# An antibody Fv against the SH2 domain of mouse SH2 domain-containing adapter protein D

The starting design is an antibody Fv that sits across a helix and its neighbouring loops on the SH2 domain of mouse SH2 domain-containing adapter protein D. All structures and effects on binding described here are computed, not measured.

Target sequence: WFHGPLSRAEAENLLSLCKEGSYLVRLSETRAQDCILSLRSNQGSMHLKFARTRENQVVLGQHSGPFPSIPELVLHYSARPLPVQGAEHLALLYPV

Starting design: VH: QVQLQESGAEVMKPGASVKISCKATGYTFTDAIMEWMKQRPGGGLEYIGEIIPLSGLTYYNEKFKGKATFTADTSSNTAYMQLSSLTSEDSAVYYCARLHILDSYWGQGTTLTVSS VL: DIELTQSPATLSVTPGDSVSLSCRASQSVKRFLHWYQQKSHEPPRLLIKYASTLASGIPSRFSGSGSGTDFTLSINSVETEDFGMYFCGQNSELPTTFGGGTKLEIK

Modelled complex:
């Protein structure tokens, strides 16, 4: 599910034929240090930026618990509701 | 083929500790969460908590804090649950399970009997 | 903690009957409700995931419906291998919780 450098448009192309809950993690091509979660919803693709806390933990938005790494955050939300307003009905179900 | 093999049945005295193992095969151990459940006679299932083997991060159901301790050994692909200060209320079947990746896999269960 | 209430506690049926099992959540679990079957001396087996999706290898006579707080597992034309315990479980919020179970037994 990790794709390295991938543009938003390329991520949307990969997700356009996928069912809801399909996802990938990519590096931003415009902000090289940023990791992005791209997700298929029934309303189209969503793109969510991972952030790091002062303690060097990873979060997704303001409501996620902190995790030591992106793989752990993804594992936690692979079957559970995402901590993101507007996507709380979704989980990271199908890695692309 | 995914398989979770638990350690064998245990008979323990009150006040002792026991360590139950769960060996995983058929998948990359660090790619999934390992969960632990308790089932007492009468059939009710209780979630004890979980461990993420990738880093050792744990979550415990409040009911089991201080009772259960999880560890994972990524070199042997084995998760462990230690139960401390055993009482007769700890007599149950204990399962490890891998949930959350489109399907579920459960260990065969470990029967613990705590008696004087 | 989210409480899951299953009803009835016991269903006695003859093979060939169709049945429905209920699970009600104390608050919305959205679609994060799963159904498990457990036969005597066996670990639970996943039947239905995310309220209505049939798990791999499960016969099509099993189906699930509902969302939010009210969920139903249906078995069309019960077979002899279907007798046992049925549990609902939610992972919408930690801690994961399970219902008290419904025993499906031969009449």
């Amino acid at each position: 599910w990790f794709h390295g450098p991938l543009s938003r448009a390329e991520a949307e192309n990969l997700l356009s034929l996928c069912k809801e809950g399909s996802y990938l993690v990519r590096l931003s091509e415009t902000r090289a240090q940023d990791c992005i979660l791209s997700l298929r919803s029934n309303q189209g693709s969503m793109h969510l930026k991972f952030a790091r806390t002062r303690e060097n933990q990873v979060v997704l938005g303001q409501h996620s618990g902190p995790f030591p790494s992106i793989p752990e955050l993804v594992l936690h939300y692979s079957a559970r509701p995402l901590p993101v307003q507007g996507a709380e009905h979704l989980a990271l179900l199908y890695p692309v | 083929q995914v398989q979770l093999q638990e350690s064998g049945a245990e008979v323990m005295k009150p006040g002792a500790s026991v360590k139950i193992s769960c060996k995983a095969t058929g998948y990359t151990f660090t790619d999934a969460i390992m969960e632990w459940m308790k089932q007492r006679p009468g059939g009710g299932l209780e979630y004890i908590g979980e461990i993420i083997p990738l880093s050792g991060l744990t979550y415990y159901n409040e009911k089991f804090k201080g009772k259960a301790t999880f560890t994972a050994d990524t070199s042997s692909n084995t998760a462990y649950m230690q139960l401390s200060s055993l009482t007769s209320e700890d007599s149950a079947v204990y399962y490890c399970a891998r949930l959350h990746i489109l399907d579920s896999y459960w260990g065969q269960g470990t029967t613990l009997t705590v008696s004087s | 903690d989210i409480e899951l209430t299953q009803s009835p506690a016991t269903l006695s049926v003859t093979p060939g009957d169709s049945v429905s099992l209920s699970c009600r959540a104390s608050q919305s679990v959205k679609r994060f409700l799963h159904w498990y079957q457990q036969k005597s001396h066996e670990p639970p087996r996943l039947l239905i995931k995310y309220a209505s999706t049939l798990a791999s290898g499960i016969p099509s006579r099993f189906s699930g419906s509902g969302s939010g707080t009210d969920f139903t597992l249906s078995i069309n034309s019960v077979e002899t291998e279907d007798f046992g315990m049925y549990f609902c479980g939610q992972n919408s919020e930690l801690p994961t919780t399970f219902g008290g179970g419904t025993k499906l037994e031969i009449k």

Binder residues are marked HC (heavy chain) or LC (light chain), and unmarked residues belong to the target. Numbering runs sequentially along each chain and follows no antibody scheme.

HC Ile33 rests on Leu75 of the helix, while HC Ile52, HC Leu54 and HC Ser55 gather around Glu72. HC Glu50 forms a salt bridge with Arg80, and LC Phe32 lies against a loop surface made of Arg80, Pro81, His89 and Ala91. Each mutant is compared with the parent sequence, the best design up to that point.

## The loops beyond the target helix

What does LC p.Phe32His do in CDR-L1?

Prediction: The mutant comes out far behind. Phenylalanine covers Arg80, Pro81, His89 and Ala91, but with histidine the complex cannot be modelled reliably. In this setting, the smaller, more polar ring may supply too little packing.

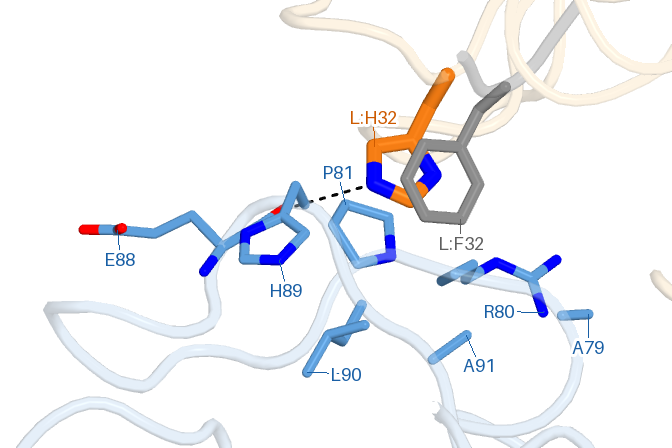
LC p.Phe32His near Arg80, Pro81 and His89, with the old side chain in gray, the new one in orange and target residues in blue. These views use one predicted model apiece and draw its polar contacts as dashes; only those that persist from model to model count as bonds in the text.

How does HC p.Leu102Met fare in CDR-H3?

Prediction: It is tolerated, with no real change, and the parent sequence stays. Methionine lies against the target's Tyr94 as leucine does, suggesting that either hydrophobic chain can serve.

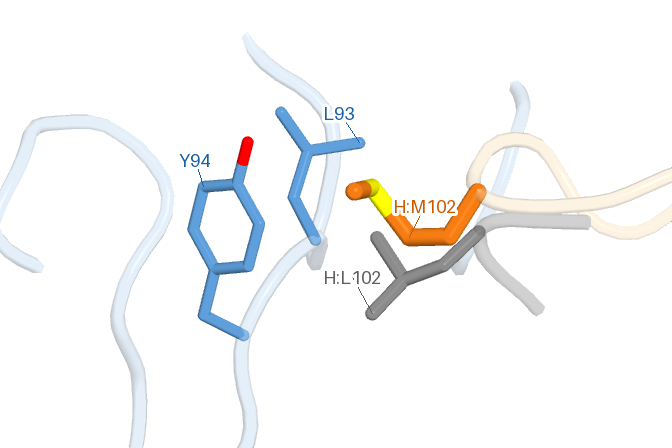
HC p.Leu102Met beside the target's Leu93 and Tyr94.

What follows from LC p.Asn91Leu in CDR-L3?

Prediction: The mutant comes out about level and is not kept. Leucine cannot make asparagine's hydrogen bond to the Ala79 backbone and only grazes Ala79 and Arg80. LC Leu94 gains contact with Arg80, which may offset the loss.

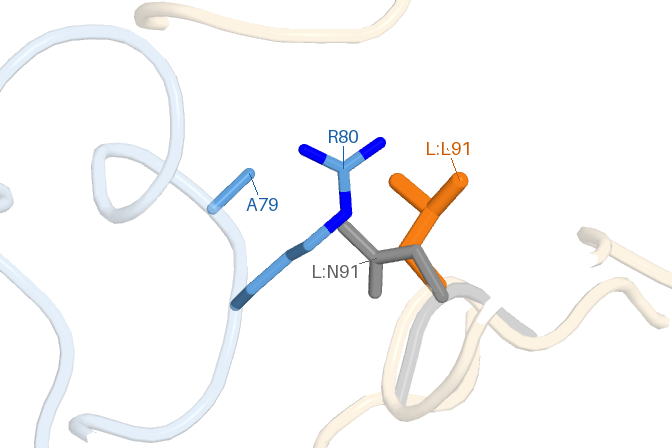
LC p.Asn91Leu beside Ala79 and Arg80.

## The helix face and the Arg80 region

What happens when HC p.Ile33Thr, HC p.Ile52Leu and HC p.Ser55Tyr are combined?

Prediction: Together they are severely damaging. In the parent sequence, the isoleucines cover Leu75 and Glu72, and the serine hydrogen-bonds to Glu72. The mutant has no dependable placement on the target, and the blame cannot be assigned to any one mutation.

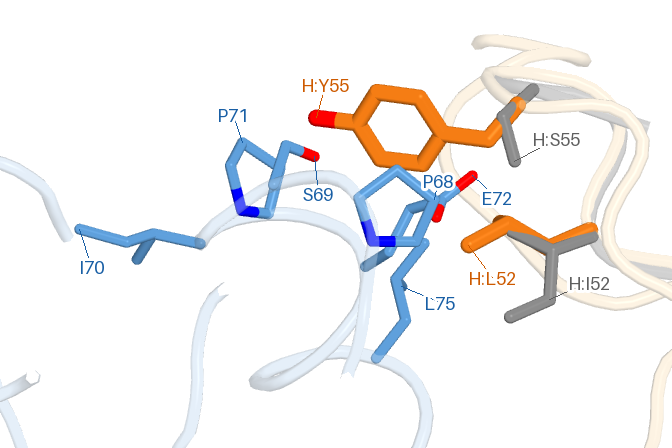
HC p.Ser55Tyr and HC p.Ile52Leu, laid onto the pose of the parent sequence, near Pro68, Glu72 and Leu75.

What is the effect of HC p.Ala32Leu in CDR-H1?

Prediction: This mutant falls behind. Alanine only brushes Leu75, and with leucine the binding arrangement is uncertain. The larger side chain might disturb its own loop, but the contacts do not establish a cause.

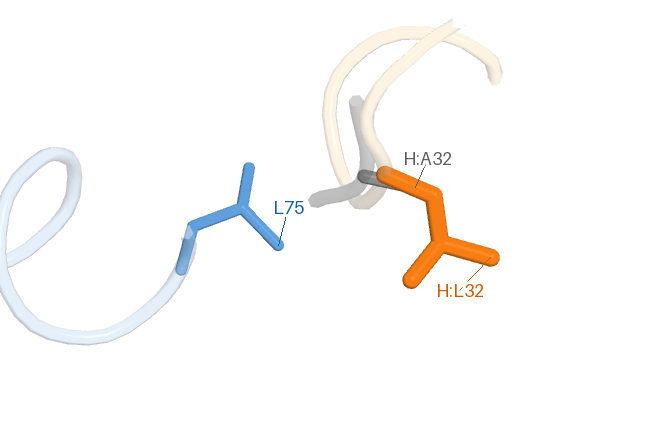
HC p.Ala32Leu near Leu75.

How does the interface respond to LC p.Phe32Glu?

Prediction: The mutation is strongly damaging. The ring that lies over Pro81 and its neighbours is gone, and no trustworthy complex emerges. Although Arg80 is close, a carboxylate is costly to shield from water and probably replaces that packing poorly.

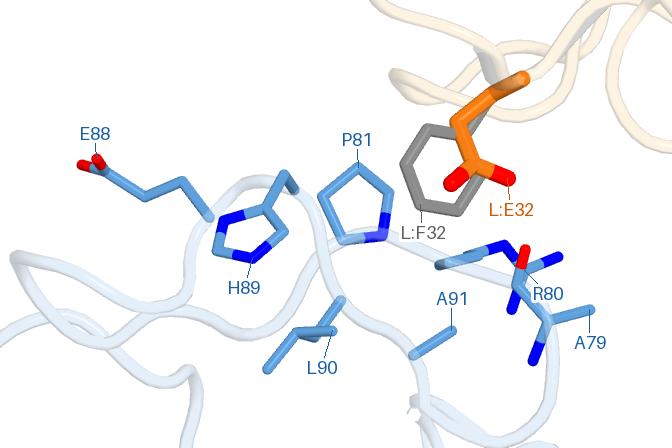
LC p.Phe32Glu, laid onto the pose of the parent sequence, near Arg80, Pro81 and Glu88.

What about HC p.Ile33Phe, HC p.Glu35Asp and LC p.Leu94Glu together?

Prediction: The combination comes out far behind. Beforehand, HC Ile33 sits on Leu75, HC Glu35 lightly touches Arg80, and LC Leu94 skims His76 and Arg80. The mutant cannot be placed with confidence, so the effects of added bulk, a shorter acid and a new charge remain entangled.

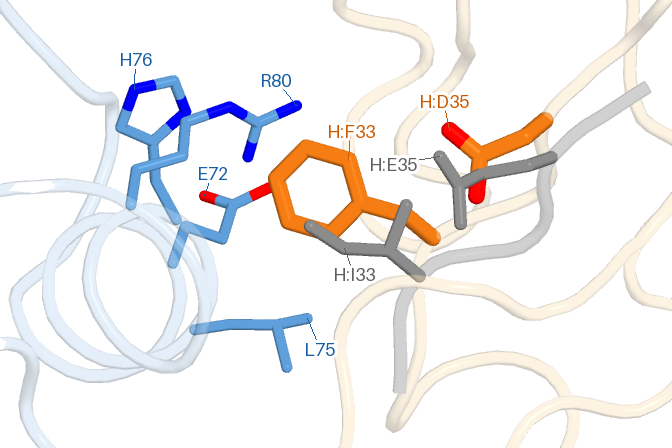
HC p.Ile33Phe and HC p.Glu35Asp near Leu75, His76 and Arg80.

## CDR-H3 and CDR-H2 around the helix

What does HC p.Ile101Arg do in CDR-H3?

Prediction: It is advantageous and enters the parent sequence. Isoleucine makes no consistent contact, whereas the longer arginine reaches Pro95. HC Leu99 also settles against Ala79, and HC Leu102 trades the target's Tyr94 for Ala79 and Leu93. With no new salt bridge, the benefit seems to come from reach and rearranged loop packing.

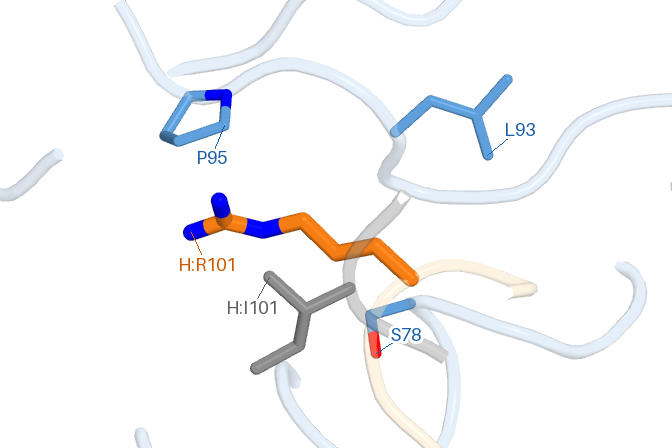
HC p.Ile101Arg near Ser78, Leu93 and Pro95.

Does HC p.Ile52Phe change anything in CDR-H2?

Prediction: The mutation is tolerated but neutral, and is not carried forward here. Isoleucine now only skims Glu72 and Leu75, while the ring presses against Phe67, Glu72 and His76. Other contacts come and go, including the loss of HC Leu54 on Pro71 and HC Leu102 on Ala79, so gains and losses may cancel.

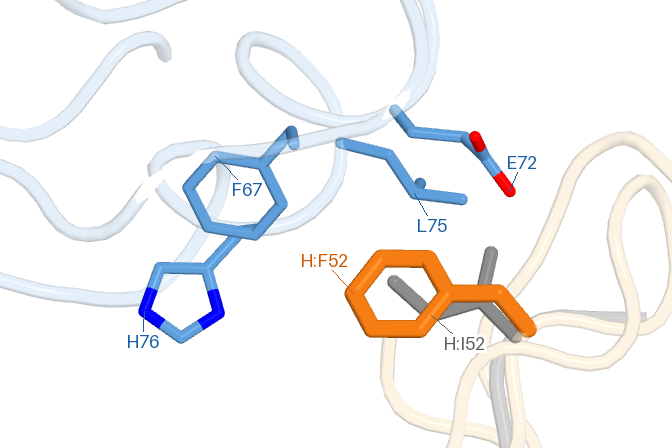
HC p.Ile52Phe among Phe67, Glu72, Leu75 and His76.

How does a mutant with HC p.Leu54Tyr, LC p.Asn91Asp and LC p.Ser92Asn compare?

Prediction: It comes out far behind. HC Tyr54 keeps leucine's contacts with Pro71 and Glu72, and LC Asn92 stays as marginal to Pro81 as serine. LC Asp91 loses the hydrogen bond to the Ala79 backbone, though HC Arg101 gains one to Tyr23. A poorly paired carboxylate is a plausible cost, but none of these mutations is tested alone.

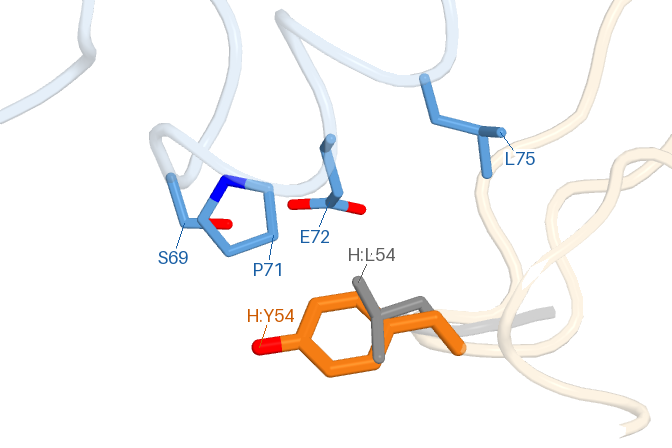
HC p.Leu54Tyr near Pro71, Glu72 and Leu75.

## The surface around His76, Arg80 and Pro81

What happens with LC p.Leu94Tyr in CDR-L3?

Prediction: The mutant comes out ahead and becomes the parent sequence. Leucine hardly reaches His76 and Arg80, while tyrosine lies against both. Its broad ring probably suits the flat imidazole and guanidinium groups. Further away, LC Lys30 gains contact with His89.

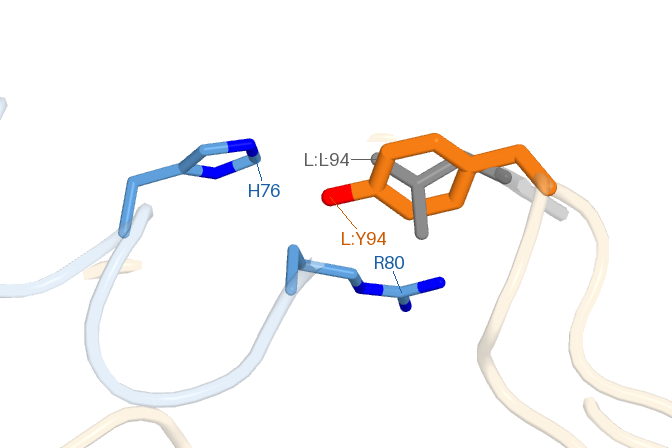
LC p.Leu94Tyr beside His76 and Arg80.

What does LC p.Phe32His do in this parent sequence?

Prediction: It is damaging and is not kept. Histidine retains Pro81 and His89 and adds a hydrogen bond to the Glu88 backbone, but gives up Arg80, Leu90 and Ala91. LC Tyr50 also loses its hydrogen bond to the His89 backbone. The new contacts apparently fail to repay these losses.

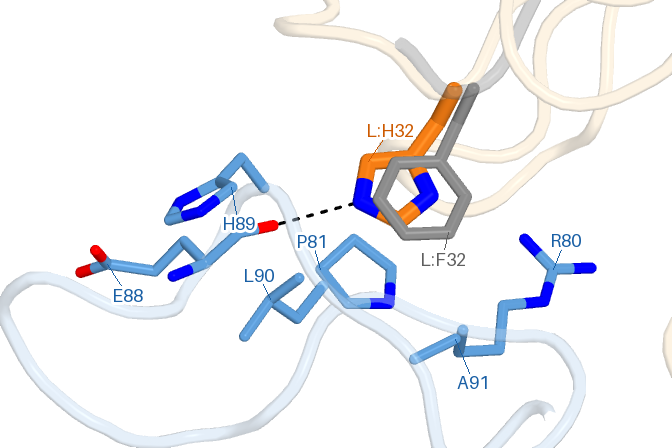
LC p.Phe32His near Pro81, Glu88 and His89.

And LC p.Phe32Met at the same position?

Prediction: This mutant lands far behind. Methionine holds Arg80 and Pro81 but lets go of His89, Leu90 and Ala91. Hydrophobicity alone seems insufficient, perhaps because a flexible chain spans these loops less well than a ring.

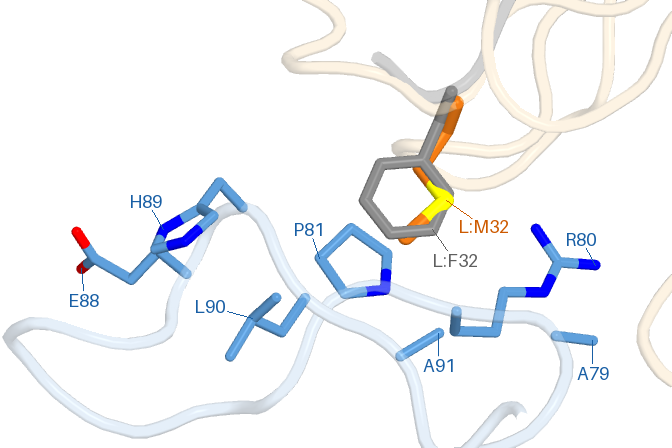
LC p.Phe32Met near Arg80, Pro81, His89 and Ala91.

What results from combining HC p.Ile52Phe, LC p.Phe32His and LC p.Asn91Arg?

Prediction: The set is advantageous, and all three mutations join the parent sequence. HC Phe52 extends isoleucine's contact with Glu72 to Leu75 and His76, while HC Ser55 and HC Leu57 pick up Pro68. LC His32 exchanges phenylalanine's broad coverage for contact with Pro81 and a hydrogen bond to the Glu88 backbone. LC Arg91 gives up asparagine's hydrogen bonds with Ala79 and Arg80 and lies against Arg80, despite their shared positive charge.

Arginines can stack, which may soften that repulsion. Still, HC p.Ile52Phe alone is neutral in an earlier parent sequence, LC p.Phe32His alone is damaging, and LC p.Asn91Arg is never tried separately. The gain belongs to the combination, and the contacts do not fully explain it.

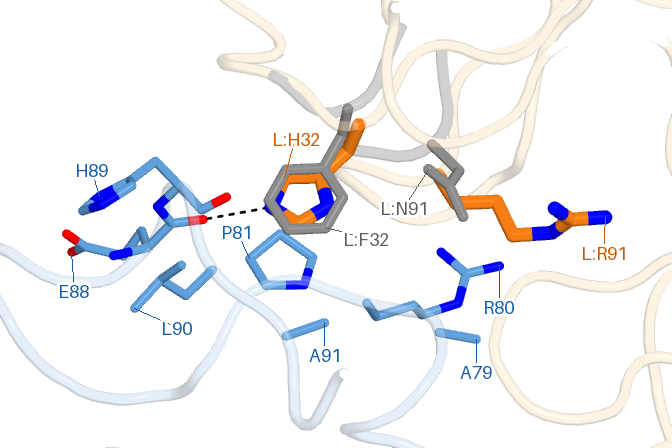
LC p.Phe32His and LC p.Asn91Arg near Ala79, Arg80, Pro81 and Glu88.

How does LC p.Tyr94Ile fare?

Prediction: It is heavily damaging. In this parent sequence, tyrosine lies against His76 and Arg80 and also hydrogen-bonds to His76. Isoleucine, with neither ring nor hydroxyl, keeps only Arg80, and LC Arg91 loses its own packing there.

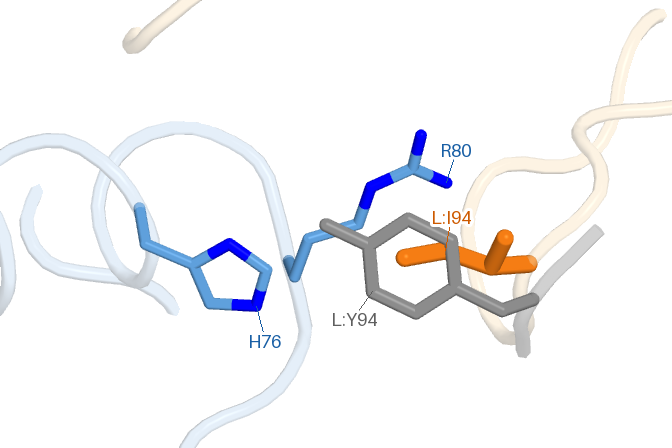
LC p.Tyr94Ile beside His76 and Arg80.

What is the effect of LC p.Tyr94Ser?

Prediction: The mutant comes out far behind. Serine has a hydroxyl but appears too short to reach His76 or Arg80, and it makes no lasting target contact. Packing is also lost elsewhere, including HC Phe52 on Leu75 and LC Arg91 on Arg80, suggesting that tyrosine steadies the wider interface.

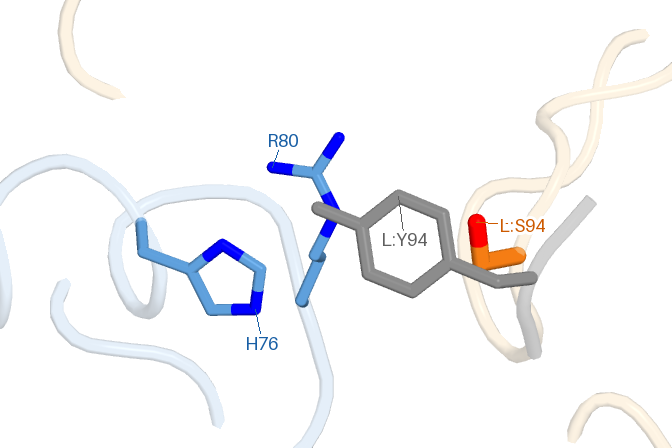
LC p.Tyr94Ser near His76 and Arg80.

## The whole interface

The best design carries HC p.Ile52Phe, HC p.Ile101Arg, LC p.Phe32His, LC p.Asn91Arg and LC p.Leu94Tyr. It comes out far ahead of the starting design in the prediction, with a confidently modelled interface.

Its sequence: VH: QVQLQESGAEVMKPGASVKISCKATGYTFTDAIMEWMKQRPGGGLEYIGEIFPLSGLTYYNEKFKGKATFTADTSSNTAYMQLSSLTSEDSAVYYCARLHRLDSYWGQGTTLTVSS VL: DIELTQSPATLSVTPGDSVSLSCRASQSVKRHLHWYQQKSHEPPRLLIKYASTLASGIPSRFSGSGSGTDFTLSINSVETEDFGMYFCGQRSEYPTTFGGGTKLEIK

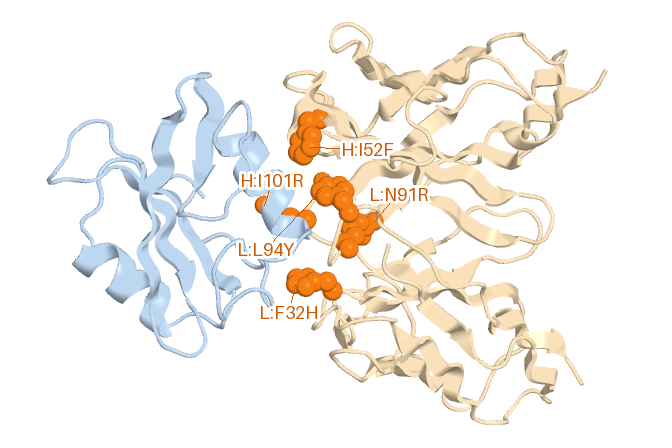
The whole complex, with the target in pale blue, the binder in pale orange and side chains that differ from the start as orange spheres.

What does this target want from a binder?

The predictions favor largely hydrophobic cover along the helix, supported by polar contacts. HC Ile33 and HC Phe52 cover Leu75, while HC Leu99 and HC Leu102 cover Ala79. HC Ser55 hydrogen-bonds to Glu72, and HC Glu50 pairs with Arg80. The clearest individual preferences are for tyrosine at LC 94, against His76 and Arg80, and for the long arginine at HC 101, reaching Pro95. Methionine at HC 102 and leucine at LC 91 are tolerated in the starting design.

At LC 32 the predictions favor a ring over Pro81: phenylalanine, or histidine when accompanied by HC Phe52 and LC Arg91. They disfavor glutamate, methionine or a lone change to histidine there, as well as isoleucine or serine at LC 94 and leucine at HC 32. Combinations that put an acid at LC 91 or LC 94 also fare badly, so the nearness of Arg80 is not enough reason to add negative charge.